# Mutational analysis of a minibinder against a bacterial TNase-like protein

Target, a bacterial TNase-like domain-containing protein: MYEYRATVDRIVDGDTVDFIVQLGFNISIKIRTRLAGVDTPERGHPDWGSATTLCRELLVEKALANDRNDMSVIIRTSKTGKYGRWIVHIDGVTDKLAERWPYKK

Starting design, an 86-residue minibinder: SLSKKEVKYEEMLVVMTIREVIKYMDDYPKERRRLKKAFDAGDYEGSLKQLRKANKKVQDNDLGNLVKEGIGQVNRFIKHKRELAQ

The site comprised a helical face of the target (W48 to L64), a neighbouring strand (V8 to I11) and loops bearing R43 and M71. The binder met it mainly through helix 1, with further contacts from helix 4 and a loop. All structures and effects described here came from prediction, and real binding may differ. Each variant was compared with the template, the best design up to that point.

## 1. L13E and T17V

In binder helix 1, L13 lay against target R56 and E57, while T17 grazed R56. Together, L13E and T17V were predicted to destabilize the complex severely. No reliable binding pose emerged. A glutamate beside target E57 may have been repelled, although the mutations were not separated.

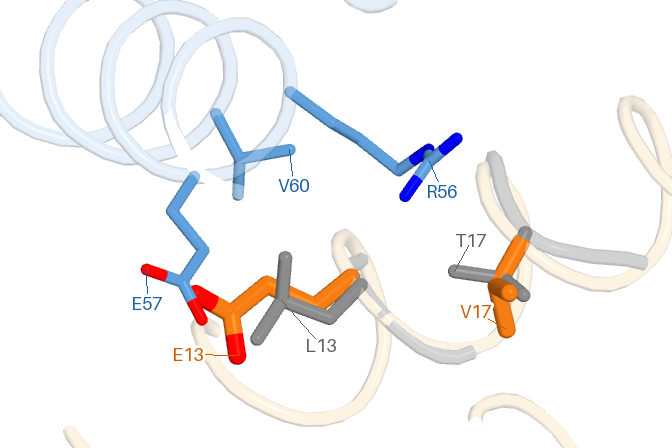
L13E and T17V overlaid on the template's pose near target R56, E57 and V60, with old side chains gray, new ones orange and target residues blue. The close-ups each come from a single predicted structure, whose polar contacts are dashed; the text goes by what most predictions agree on, which may be fewer bonds.

## 2. L13M and M16L

This variant combined L13M with M16L, one helical turn away, where methionine had touched target V8, I11, R56 and M71. The pair gave a predicted gain and became the template. M13 additionally reached target V60, L16 let go of I11, and binder T17 and E20 formed a hydrogen bond and a salt bridge, respectively, with target R56. The nonpolar surfaces probably fitted better, though neither mutation could be credited alone.

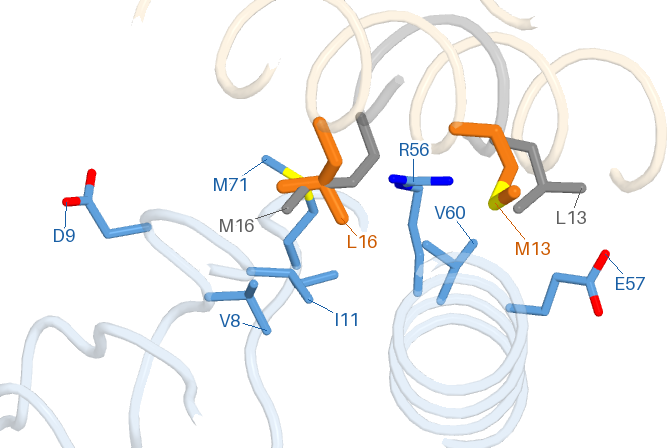
L13M and M16L with target V8, I11, R56, E57, V60 and M71.

## 3. E20R

E20R reversed the charge of a helix 1 residue that touched target I11 and paired with R56. By the model, this variant was far less likely to bind. It had no dependable pose, plausibly because attraction to R56 had become repulsion.

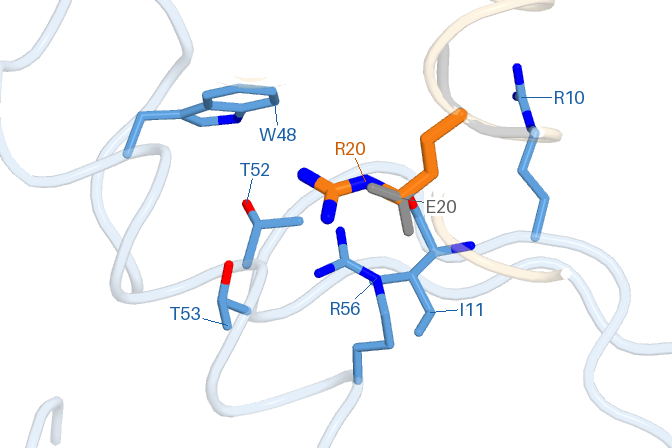
E20R overlaid on the template's pose near target R10, I11 and R56.

## 4. R19M

Binder R19, hydrogen-bonded to the backbone of target D9, was mutated to methionine. Predicted binding was essentially unchanged, and the template stayed. M19 only brushed D9, suggesting that the hydrogen bond contributed little.

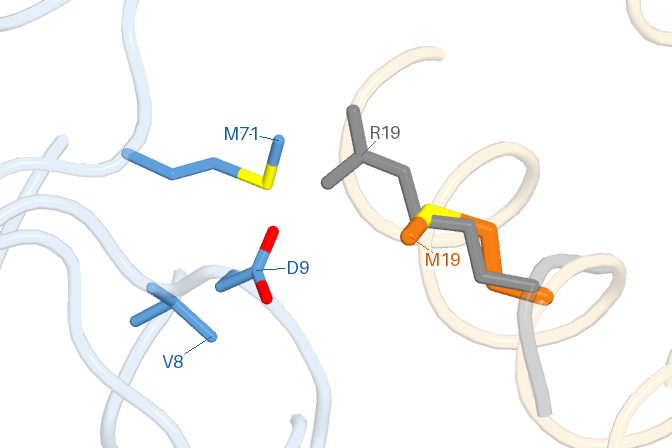
R19M with target V8, D9 and M71.

## 5. V15A and D60N

V15A shortened a binder side chain that skimmed target M71, and D60N neutralized a loop residue paired with target R43. The combination was computed to be unfavorable. Neither new residue held a steady contact, and binder E20 switched from target R56 to R10. Losing the R43 salt bridge was one plausible cause among several.

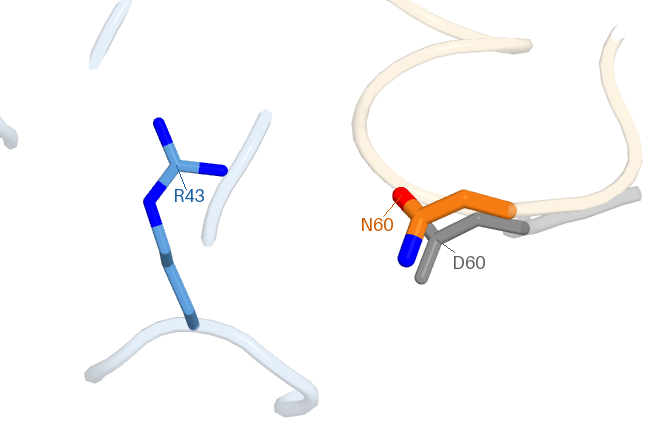
D60N with target R43.

## 6. Y9H

Y9H replaced a helix 1 tyrosine resting on target V60, E61 and L64. The variant was expected to be a weaker binder. H9 retained V60 and L64 but lost E61, and its smaller, more polar ring presumably covered this largely hydrophobic patch less well.

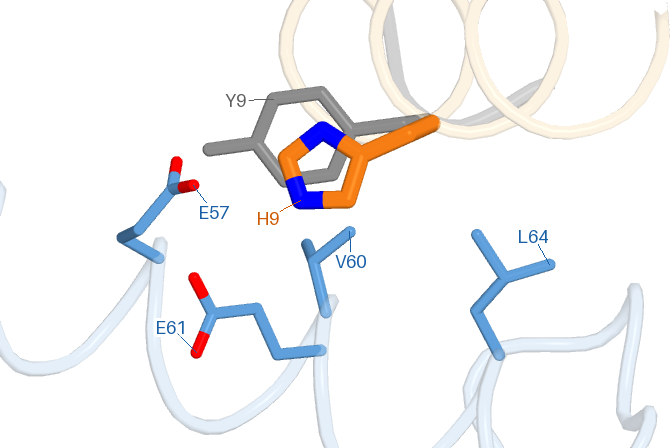
Y9H with target E57, V60, E61 and L64.

## 7. E20R and D62Y

E20R, which removed the partner of target R56, was combined with D62Y in helix 4. Binder D62 had paired with target R43, touched W48 and hydrogen-bonded to the G44 backbone. A large predicted loss followed, with no credible pose. Since E20R alone had done the same, the effect of D62Y remained unknown.

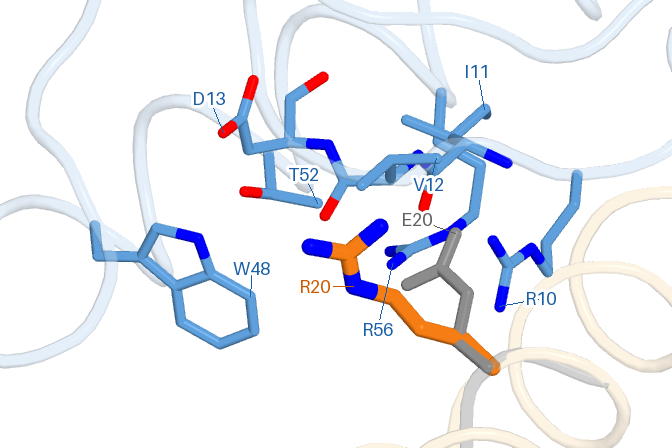
E20R overlaid on the template's pose near target R10, I11, W48 and R56.

## 8. M13W

M13W put tryptophan where the binder's methionine met target R56, E57 and V60. The model rated the mutation highly unfavorable and could not place the binder with confidence. The rigid indole was probably too bulky to fit against the target helix.

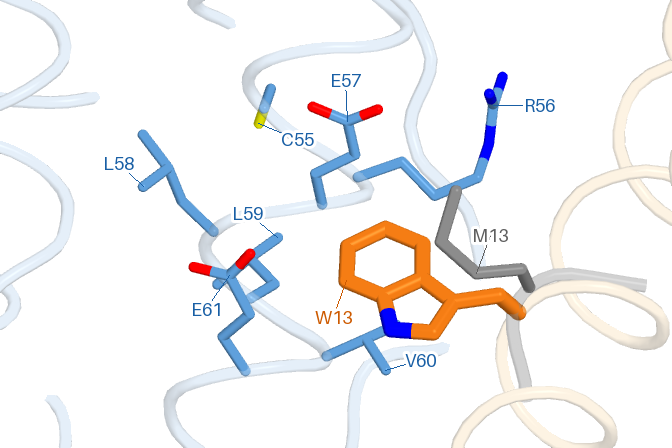
M13W overlaid on the template's pose near target R56, E57 and V60.

## 9. M13Q and L16Y

M13Q made the same position polar, while L16Y enlarged the binder residue contacting target V8, R56 and M71. This variant was expected to be a much weaker binder. No convincing pose remained, which could reflect crowding by tyrosine, lost hydrophobic contact at position 13, or both.

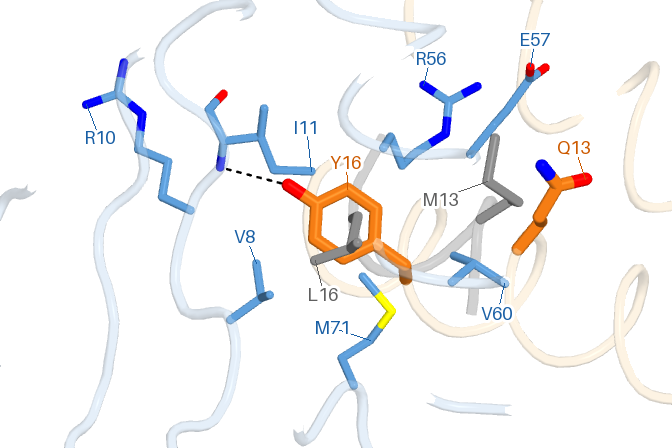
M13Q and L16Y with target V8, I11, R56, E57, V60 and M71.

## 10. T17I

T17I removed the hydroxyl through which this binder residue hydrogen-bonded to target R56. It was predicted to stabilize the complex and was carried forward. I17 lay against R56, and binder M12 and V15 gained contacts with target N69 and M71, respectively. Arginine has a long hydrocarbon stem, which isoleucine may have covered better than threonine.

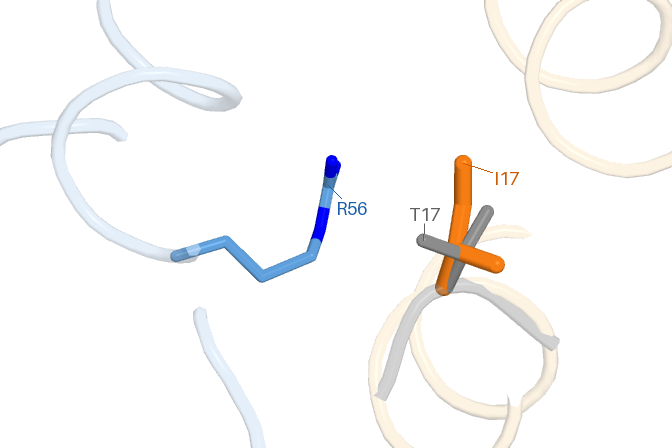
T17I with target R56.

## 11. Y9E

Binder Y9, now resting on target V60 and L64, was mutated to glutamate. The predicted loss was large, and the pose became uncertain. The likely reason was that a charge had replaced a ring over nonpolar residues, close to the acidic target E57 and E61.

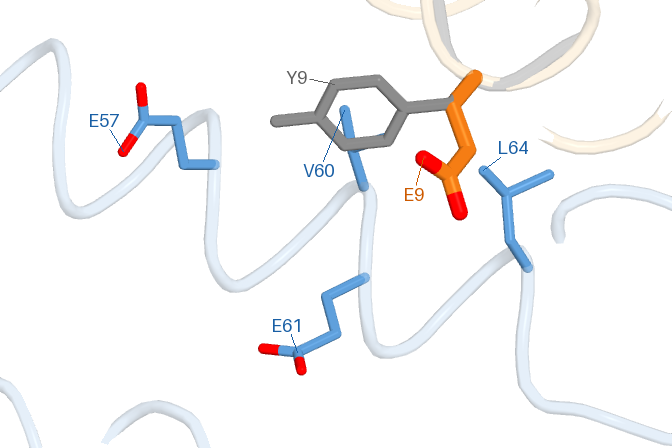
Y9E with target E57, V60, E61 and L64.

## 12. M13Q

M13Q was next made alone, at the binder position facing target R56, E57 and V60. The variant was less likely to bind, by the model. Q13 kept the same neighbours, so its polar amide probably suited them less than methionine did. The milder loss than in variant 9 implicated L16Y there, although the templates differed.

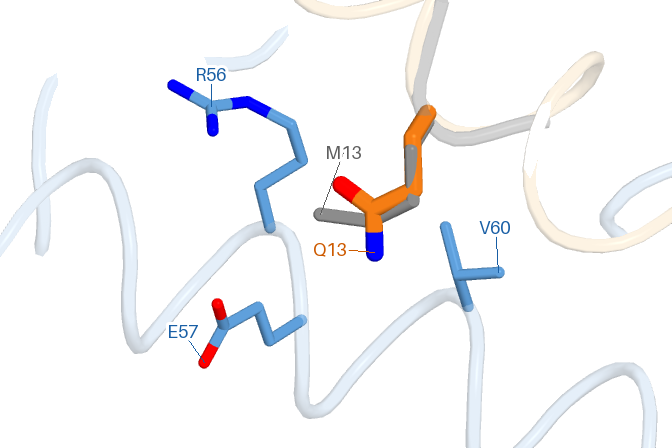
M13Q with target R56, E57 and V60.

## 13. Y24L

Y24L replaced a helix 1 tyrosine that touched target R43 and W48 and hydrogen-bonded to the V12 backbone. The mutation was computed to be favorable and entered the template. L24 lacked the hydrogen bond and only grazed R43 and W48, so the contacts did not explain the gain.

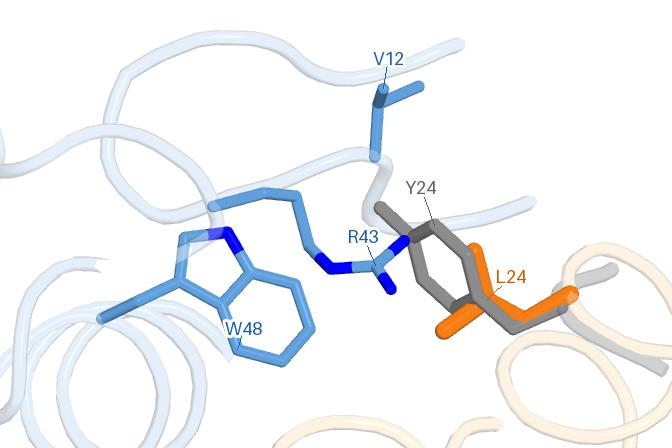
Y24L with target V12, R43 and W48.

## 14. I17V and E69D

I17V shortened a binder residue lying on target R56. E69D shortened one in helix 4 that hydrogen-bonded to target T53 and paired with R56. The model saw little difference, and neither was kept. V17 still touched R56, whereas D69 lost the salt bridge and scarcely reached T53, suggesting that these polar contacts were dispensable.

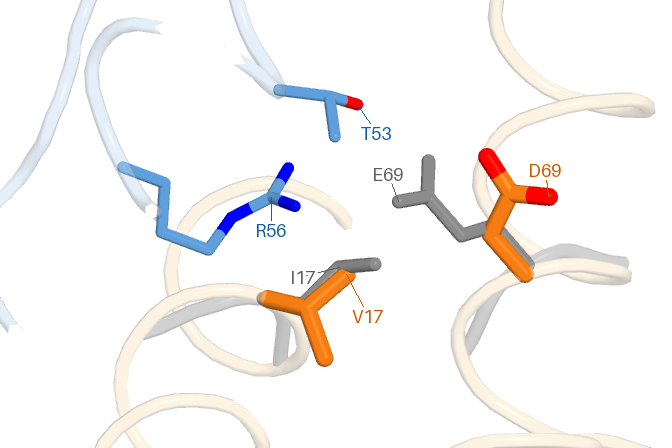
I17V and E69D with target T53 and R56.

## 15. R19W

R19W put an aromatic ring in place of the binder arginine bonded to the target D9 backbone. The predicted effect was neutral, leaving the template unchanged. W19 lay against target R10 instead. Like R19M, this pointed to a tolerant position.

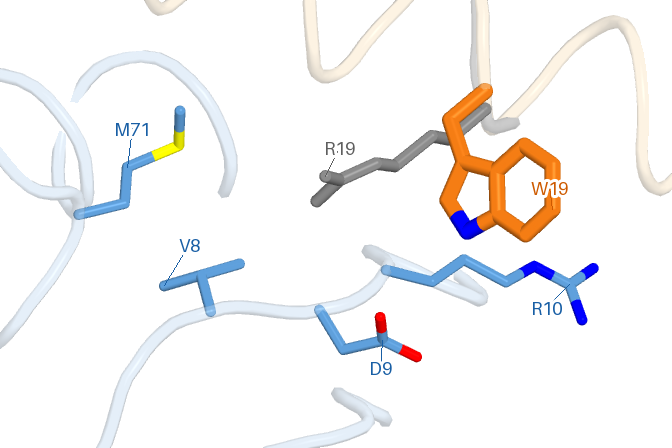
R19W with target V8, D9, R10 and M71.

## 16. M12W and K23G

M12W enlarged a binder residue touching target V60, L64, N69 and M71, while K23G removed a lysine lying against the like-charged target R10. The variant was expected to be a stronger binder and was adopted. W12 gave up N69 but added A63 and D70, and G23 hardly met R10. Broader packing and relief of repulsion could each have contributed.

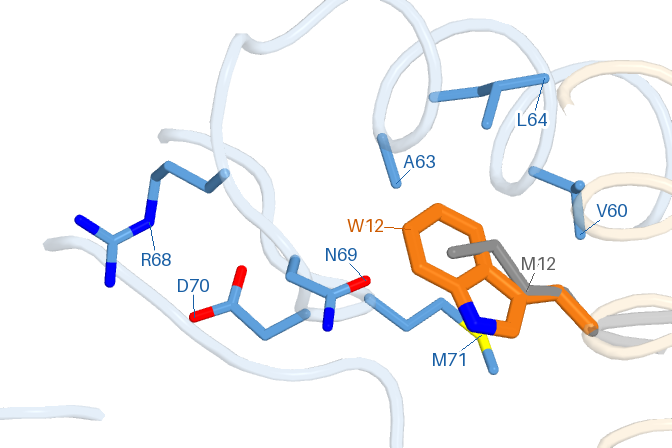
M12W with target V60, A63, L64, N69, D70 and M71.

## The resulting design and the target's preferences

Variant 16 was the best overall, carrying M12W, L13M, M16L, T17I, K23G and Y24L. It was predicted to bind far better than the starting design, with a confidently modelled interface.

Final design: SLSKKEVKYEEWMVVLIIREVIGLMDDYPKERRRLKKAFDAGDYEGSLKQLRKANKKVQDNDLGNLVKEGIGQVNRFIKHKRELAQ

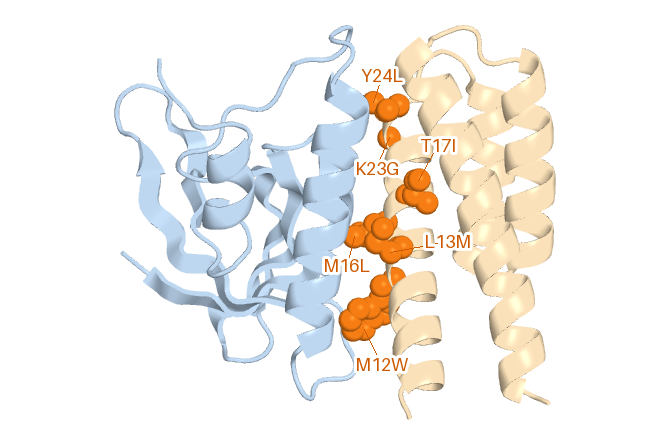
The final complex, with the target pale blue, the binder pale orange and side chains that differ from the start as orange spheres.

The predictions favored a largely nonpolar face on binder helix 1, covering target V8, V60, L64, M71 and the stem of R56. At binder position 9, tyrosine was preferred to histidine and especially glutamate. Position 12 accommodated tryptophan, whereas position 13 suited a slender methionine, with glutamine, tryptophan and probably glutamate to be avoided. Leucine served at position 16, where tyrosine appeared too large. Isoleucine was preferred to threonine at 17, and leucine to tyrosine at 24.

Around this core, the predictions favored acidic partners for the target's arginines. The clearest case was binder E20 opposite target R56, where arginine should be avoided. Binder D60 and D62 paired with target R43, and glycine replaced lysine at binder position 23 beside target R10, although none of these changes or contacts was tested singly. Binder position 19 tolerated very different side chains, and the salt bridge from binder E69 appeared optional.